# Designing a minibinder against ParE

The target is the plasmid stabilization protein ParE from Capnocytophaga.

Target sequence: MEEYEVILSSLANKEWLKVIDWYNDKREGLGFEVFDEIDEYLKRLKTLPYINRIVEGEIRLSTTPRFHFGIFYTVKTNTVFVIGIHNLREDYQDILRRI

Starting binder: GDEEQLREQTRKLKALRSQIESEGLLEEIEHPYAFLNEQIAESEAVLAEPTEETLRSQLAEAEEAVKILAGFIRVGRERKAAQ

Folding the sequences together gives this model.
Amino acid sequence: MEEYEVILSSLANKEWLKVIDWYNDKREGLGFEVFDEIDEYLKRLKTLPYINRIVEGEIRLSTTPRFHFGIFYTVKTNTVFVIGIHNLREDYQDILRRI
Amino acid sequence: GDEEQLREQTRKLKALRSQIESEGLLEEIEHPYAFLNEQIAESEAVLAEPTEETLRSQLAEAEEAVKILAGFIRVGRERKAAQ
Repeated sequence: MEEYEVILSSLANKEWLKVIDWYNDKREGLGFEVFDEIDEYLKRLKTLPYINRIVEGEIRLSTTPRFHFGIFYTVKTNTVFVIGIHNLREDYQDILRRI
Repeated sequence: GDEEQLREQTRKLKALRSQIESEGLLEEIEHPYAFLNEQIAESEAVLAEPTEETLRSQLAEAEEAVKILAGFIRVGRERKAAQ
């Protein structure tokens, strides 16, 4: 069975942490629900790296159904590189230029 | 200099890795843990064949990684406690 390693960039990790903290500040524990949803969709990329469409160049976008976050990533040999995690209700053009 | 500072940040990253492992947080923060291991490996590769450019670049990355992983350790502890 082919599994891809999922690696988040420093910036993607920082964005993920900020989102968790922001939601926990809104309501205790809500950020952990955001964490769980994003973590679930990251895990899906281990076996289904090409399931999501290309939105720019080589950048693919996974969207989460409850909290509407985008996981922006590229696929290399045996590796999924996550380059951004962003609220899709906000401007994300900068992320599309990160590679 | 930058080489000495990168060695210090690498020691901090290894300490954070030991902390994640001893507290049973690996599965709680699986992807941050993978990122941590990549940063340690990259830092060690730079230290084995340092240049001024690679030292400066990797030092900045390692410093940021320390802050990020400290944050995810906190998140991991809180998630575990909330279960």

Every structure and outcome here comes from a computational prediction, and none was measured in a laboratory.

## The aromatic side chains of helices 2 and 3

What happens when the starting binder, the first working design, takes Phe35 to Asp in helix 2 and Phe72 to Leu in helix 3?

Result: Predicted binding is far weaker. Binder Phe35 had rested on target Ser10 and Asn13, and binder Phe72 on target Asn13, Trp16, Leu17 and Phe35. The variant has no reliable placement. Losing aromatic surface is a plausible cause, though neither substitution is tested alone.

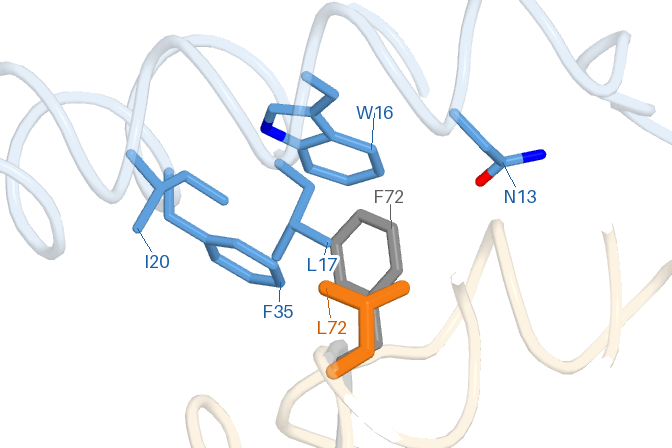
Phe72 to Leu, overlaid on the earlier pose near target Trp16 and Leu17, with the old side chain gray, the new one orange and target residues blue. These views use one predicted model apiece and draw its polar contacts as dashes; the text counts only contacts that most of the models share.

How does the binder fare with His31 to Trp in helix 2 and Ile68 to Arg in helix 3?

Result: The pair is a predicted loss. His31 had touched target Val6, Leu8 and Leu42 and hydrogen-bonded to Asp39. Tryptophan gives up that bond, bonds to the Val6 backbone and also reaches Trp16, Lys43 and Lys46. Binder Arg68 leaves target Ser10, Asn13 and Lys14 for a salt bridge with Asp21. The binder shifts, suggesting that the new contacts come at the expense of the original fit.

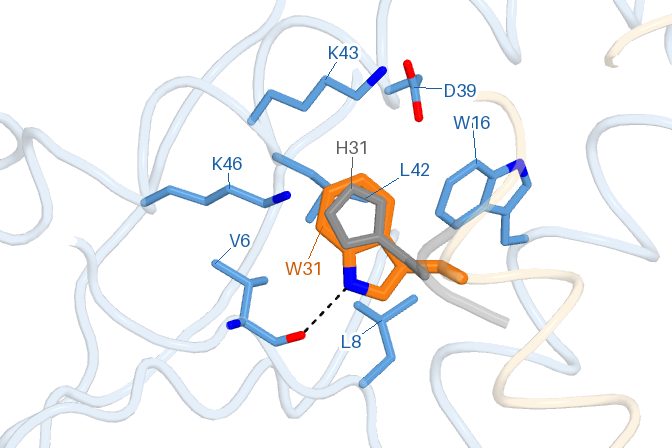
His31 to Trp beside target Val6, Leu8 and Leu42.

What about binder His31 to Ala together with Phe72 to Met?

Result: The variant is far inferior by the score, and the model cannot place it with confidence. Alanine is tiny and methionine flexible, so both ring-binding sites are probably poorly filled.

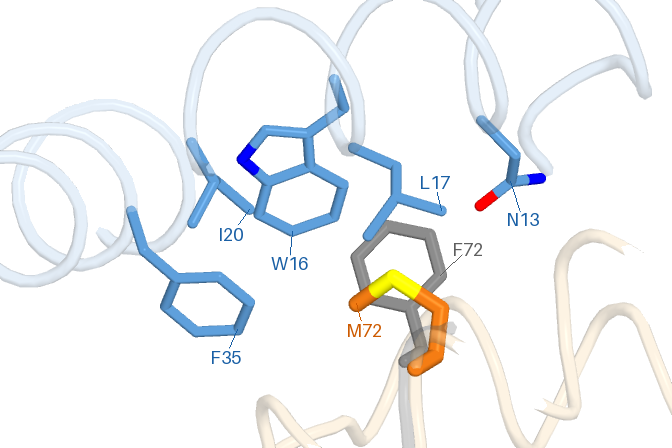
Phe72 to Met, overlaid on the earlier pose near target Trp16, Leu17 and Phe35.

What does binder His31 to Phe do alone?

Result: Predicted binding is about the same, so the starting design stays. The ring keeps target Val6, Leu8 and Leu42 and adds Lys43 and Lys46, whose long carbon chains can pack against an aromatic. That may offset the lost hydrogen bond to target Asp39.

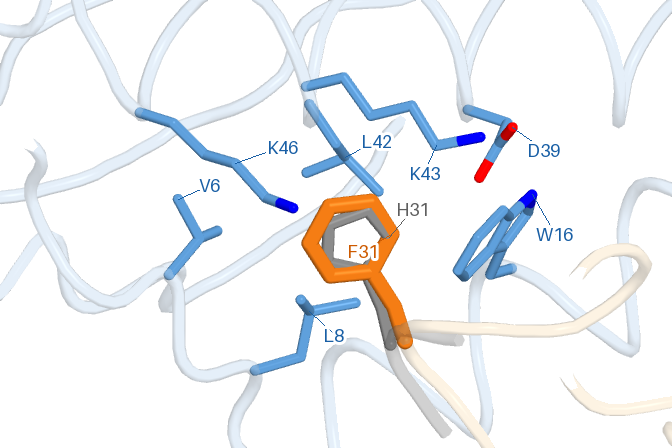
His31 to Phe among target Leu8, Asp39 and Leu42.

And if binder His31 to Phe comes with Glu64 to Asp in helix 3?

Result: Predicted binding is stronger, and this becomes the working design. Asp64 keeps the salt bridge to target Lys14 and also packs against it, while binder Phe31 now touches target Asp39 too. Since Phe31 alone was neutral, the shorter acid appears to make the difference here, perhaps by allowing a closer fit.

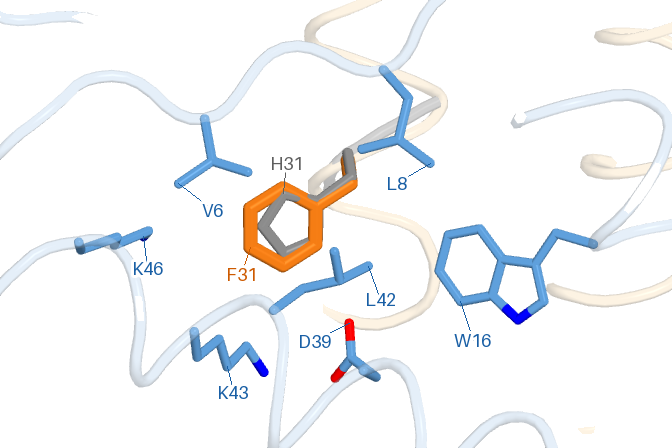
His31 to Phe with target Val6, Leu8, Asp39 and Leu42.

## Along helix 3

What follows from binder Lys80 to Arg, late in helix 3?

Result: The variant is inferior by the score. Neither side chain makes lasting contact with the target. Binder Phe31 loses target Asp39 and binder Ile68 loses target Ser10, but the link to position 80 is unclear.

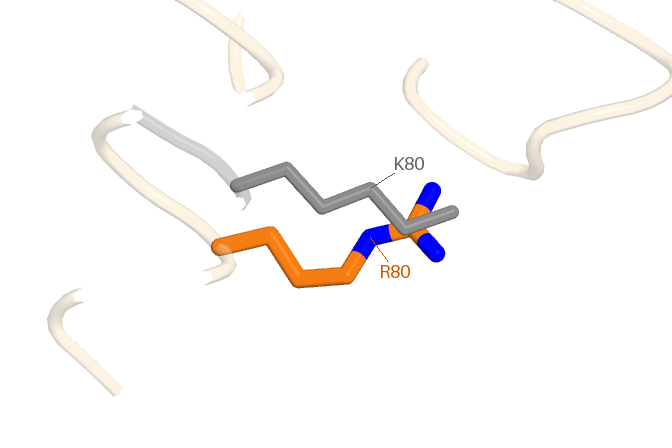
Lys80 to Arg, with no target residue near enough to draw.

How do binder Asp64 to Glu and Phe72 to Tyr fare together?

Result: There is no clear predicted change, and neither is kept. Glu64 holds target Lys14 much as aspartate did. Tyr72 retains the ring's packing and adds hydrogen bonds to the backbone of target Asn13 and Leu17. Their separate effects cannot be read from this pair.

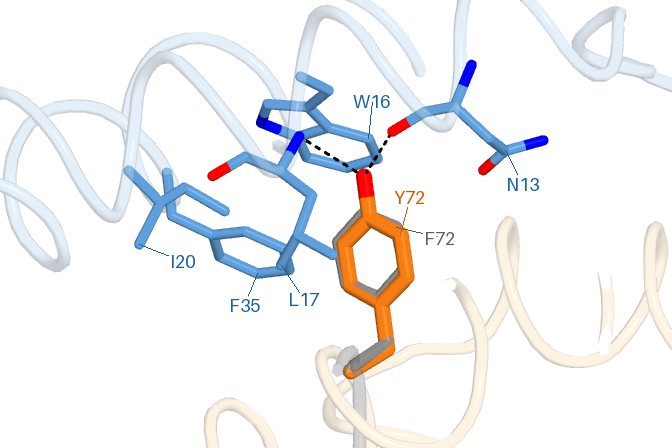
Phe72 to Tyr near target Asn13, Trp16 and Leu17.

What is the effect of binder Val75 to Ile in helix 3?

Result: It brings a large predicted loss. Isoleucine meets target Phe32 and Phe35 just as valine did, but the binder moves. Binder Phe31 loses target Asp39 and Lys46, and binder Phe35 slides from target Ser10 toward Leu17. The site may have too little room for an extra carbon.

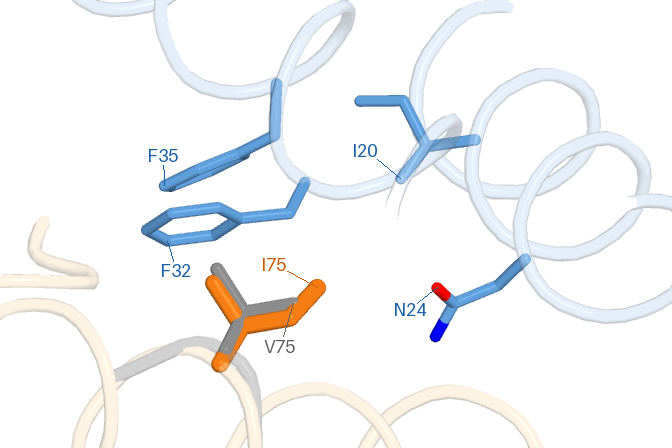
Val75 to Ile near target Phe32 and Phe35, with the old binder overlaid on the new pose.

## Across the two helices

What if binder Glu30 to Leu and Phe31 to Leu are made together in helix 2?

Result: Predicted binding is much weaker. Leu30 cannot keep the salt bridge to target Lys46. Leu31 touches target Leu8, Trp16 and Leu42 but loses Val6, Asp39, Lys43 and Lys46, and the binder docks differently. The charge, the ring or both may have been fixing its orientation.

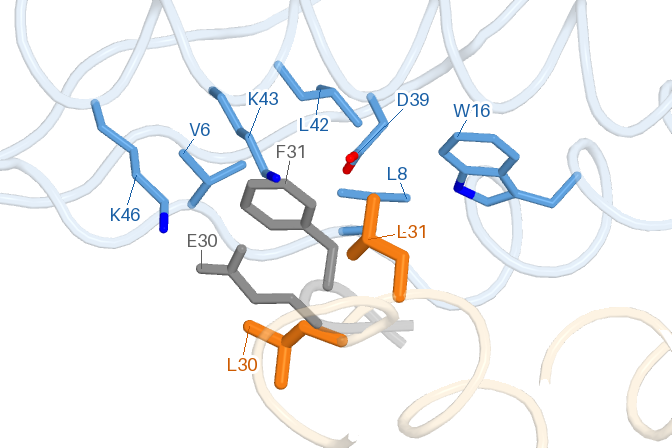
Glu30 to Leu and Phe31 to Leu near target Leu8, Leu42 and Lys46.

How do binder Ile68 to Thr and Val75 to Leu compare with the working design?

Result: They give a predicted loss. The smaller, more polar Thr68 keeps target Asn13 and Lys14 but loses Ser10. Leu75 adds target Ile20 to its contacts with Phe32 and Phe35. Thinner packing at 68 or crowding at 75 could be responsible.

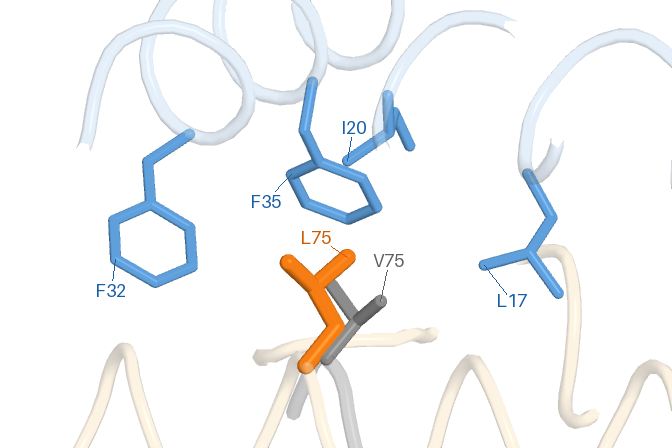
Val75 to Leu beside target Ile20, Phe32 and Phe35.

What does binder Leu36 to Ala in helix 2 do?

Result: The variant is superior by the score and becomes the working design. Neither residue holds a contact with the target, but binder Glu61 gains a hydrogen bond to target Ser10. The effect is presumably indirect, perhaps through how the binder's helices settle together.

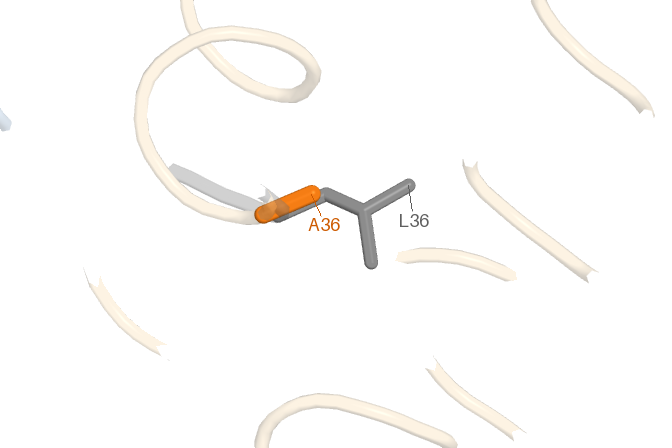
Leu36 to Ala, with no target residue within drawing range.

How does binder Phe72 to Tyr fare alone on this working design?

Result: Predicted binding is far weaker. Tyrosine again keeps the packing and bonds to the backbone of target Asn13 and Leu17, while binder Glu30 loses a salt bridge to target Lys43. These contacts hardly explain so large a drop. Burying a hydroxyl may be costly, but the earlier neutral variant, with Glu64 and Leu36, suggests that any cost depends on context.

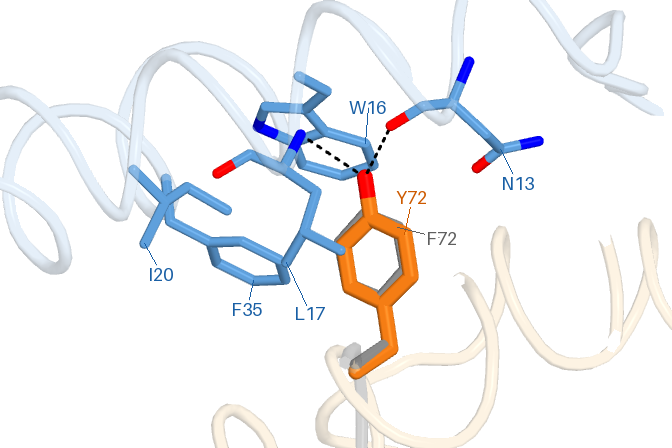
Phe72 to Tyr against target Asn13, Leu17 and Phe35.

## The loop and the rim

What comes of binder Glu28 to Pro and Ile29 to Leu, in the loop before helix 2?

Result: The pair is a predicted gain and is carried into the working design. Pro28 only grazes target Phe35 and Asp39, and Leu29 rests on target Phe35 as isoleucine did. Binder Glu27 takes over from Glu30 in pairing with target Lys43. Binder Ala82 reaches target Phe32, while binder Val75 loses target Phe35. Proline may stiffen the loop usefully, though neither substitution can be credited alone.

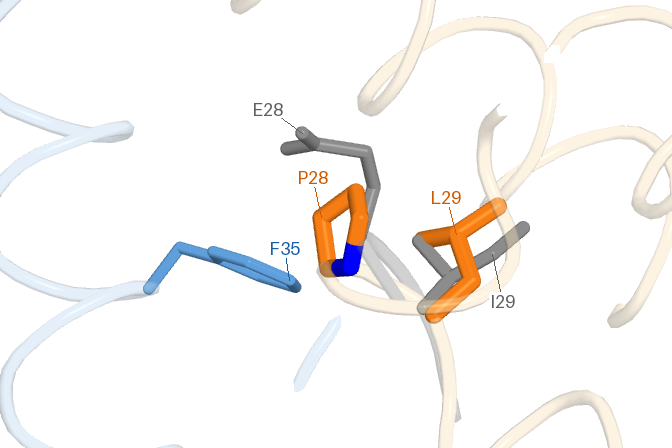
Glu28 to Pro and Ile29 to Leu beside target Phe35.

What about binder Ala34 to Lys in helix 2 with Lys80 to Arg?

Result: Predicted binding is essentially unchanged, and the pair is dropped. Alanine only brushed target Val6 and Ile7. Lysine also brushes Glu5 but forms no salt bridge, and binder position 80 still has no steady partner. Both seem too peripheral to add anything.

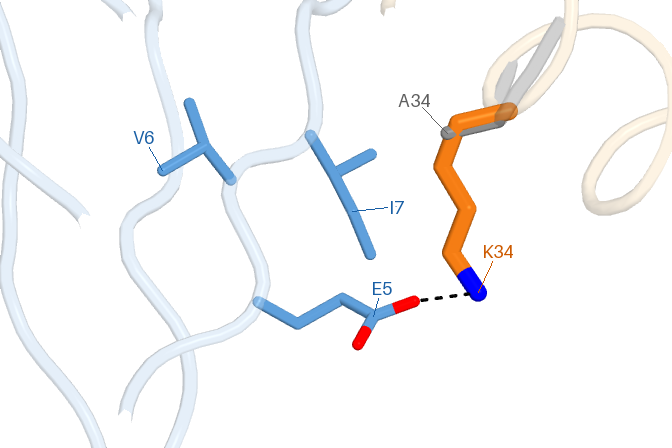
Ala34 to Lys near target Glu5, Val6 and Ile7.

How do binder Glu52 to Val and Phe72 to Leu, both in helix 3, fare?

Result: The predicted loss is large. Position 52 makes no sustained target contact either way. Leu72 leaves target Asn13, Trp16 and Leu17 and touches only Phe32 and Phe35 as the binder shifts. The missing ring is the likelier cause, although an indirect effect of Val52 is possible.

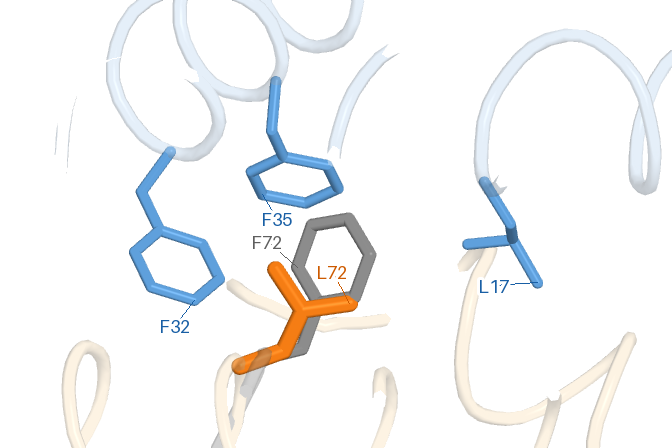
Phe72 to Leu near target Leu17, Phe32 and Phe35, with the old binder overlaid on the new pose.

What is the effect of binder Gly76 to Met in helix 3?

Result: The variant is about level by the score and is not adopted. Methionine reaches target Phe35, where glycine had no contact. However, binder Ala82 loses target Phe32, and binder Glu78 nears the like-charged target Asp21, which may cancel the benefit.

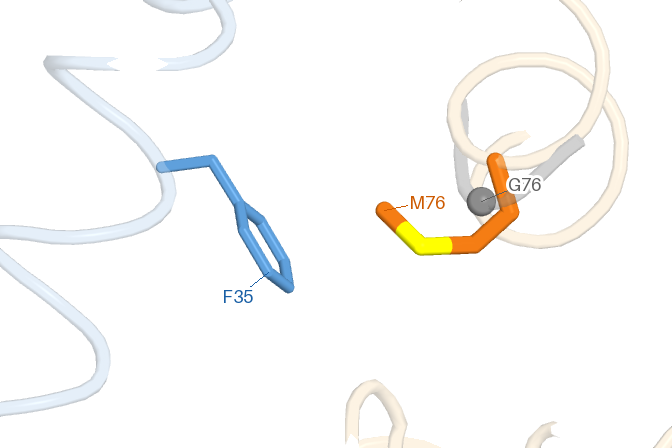
Gly76 to Met next to target Phe35.

What does binder Glu61 to Gln in helix 3 do?

Result: Predicted binding holds about steady, and Glu61 stays. The neutral amide loses the hydrogen bond to target Ser10. That bond therefore seems dispensable, and is unlikely to explain the earlier gain from Ala36.

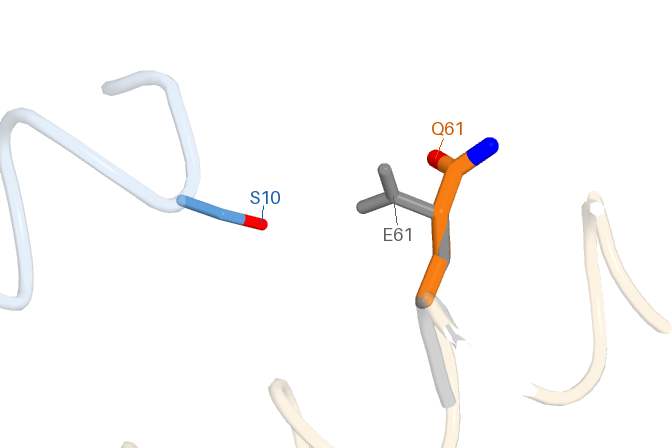
Glu61 to Gln near target Ser10.

## Facing the target helix from Ser10 to Asp21

What happens with binder Phe72 to Ser and Arg74 to His in helix 3?

Result: The variant is far inferior by the score. Serine gives up the ring's packing and only skims target Ile20. Histidine, shorter than arginine and mostly uncharged, loses the salt bridge to target Asp21. Both losses could contribute.

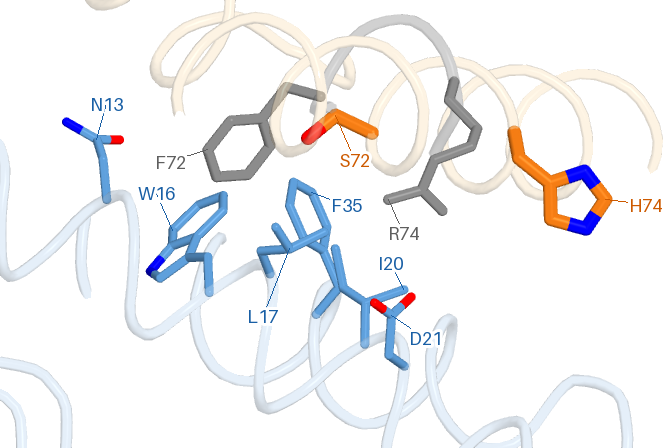
Phe72 to Ser and Arg74 to His near target Trp16, Ile20 and Asp21.

How does the binder respond to Phe35 to Arg and Val75 to Thr?

Result: Predicted binding is much weaker. Binder Arg35 leaves target Ser10 and lies along Asn13, Lys14 and Leu17, bringing its positive charge near that of Lys14. Binder Thr75 keeps target Phe32 but loses Ile20, and the pose shifts. Charge repulsion and a hydroxyl in a nonpolar site are both plausible causes.

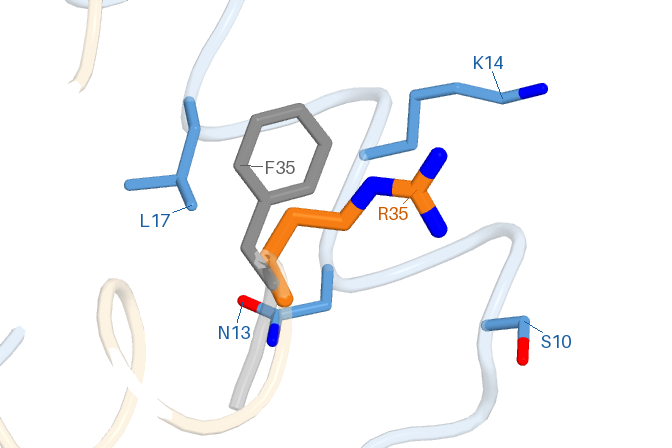
Phe35 to Arg near target Asn13, Lys14 and Leu17, with the old binder overlaid on the new pose.

## What this target wants from a binder

The best design carries Glu28 to Pro, Ile29 to Leu, His31 to Phe, Leu36 to Ala and Glu64 to Asp. Its interface is confidently modelled, and its predicted binding is far stronger than that of the start.

Final binder: GDEEQLREQTRKLKALRSQIESEGLLEPLEFPYAFANEQIAESEAVLAEPTEETLRSQLAEAEDAVKILAGFIRVGRERKAAQ

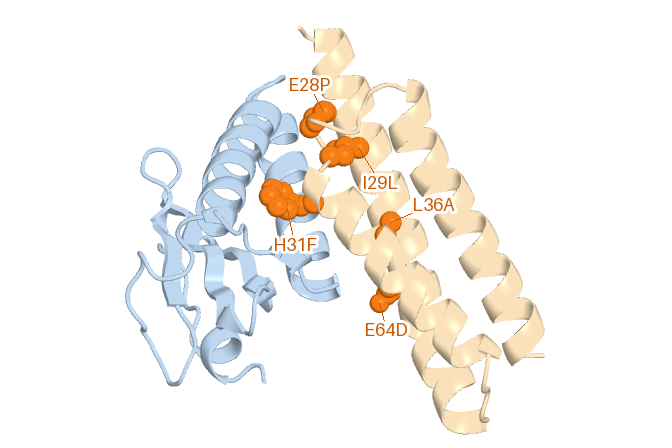
The final complex, with the target pale blue, the binder pale orange and the side chains that differ from the start as orange spheres.

The predictions favor an aromatic core. Binder Phe72 covers target Asn13, Trp16, Leu17 and Phe35, and no variant replacing it improves on the working design. Binder Phe31 sits among target Val6, Leu8, Trp16, Leu42, Lys43 and Lys46, though histidine does about as well in the starting design. Binder Phe35 and Ile68 lie over target Ser10 and Asn13, and appear to need nonpolar bulk, although they were only replaced in pairs. Position 75, against target Ile20 and Phe32, favors compact valine.

Around this core, the favored design matches charges: binder Glu27, Glu30 and Asp64 meet target Lys43, Lys46 and Lys14, while binder Arg74 and Arg79 meet target Asp21 and Asp36. The predictions also favor alanine at binder position 36 and the Pro28 and Leu29 loop.

They argue against shrinking the aromatic side chains, enlarging Val75, or placing a positive charge near target Lys14. Extra contacts alone, such as the hydrogen bonds of binder Tyr72 or the packing of Met76, bring no predicted gain.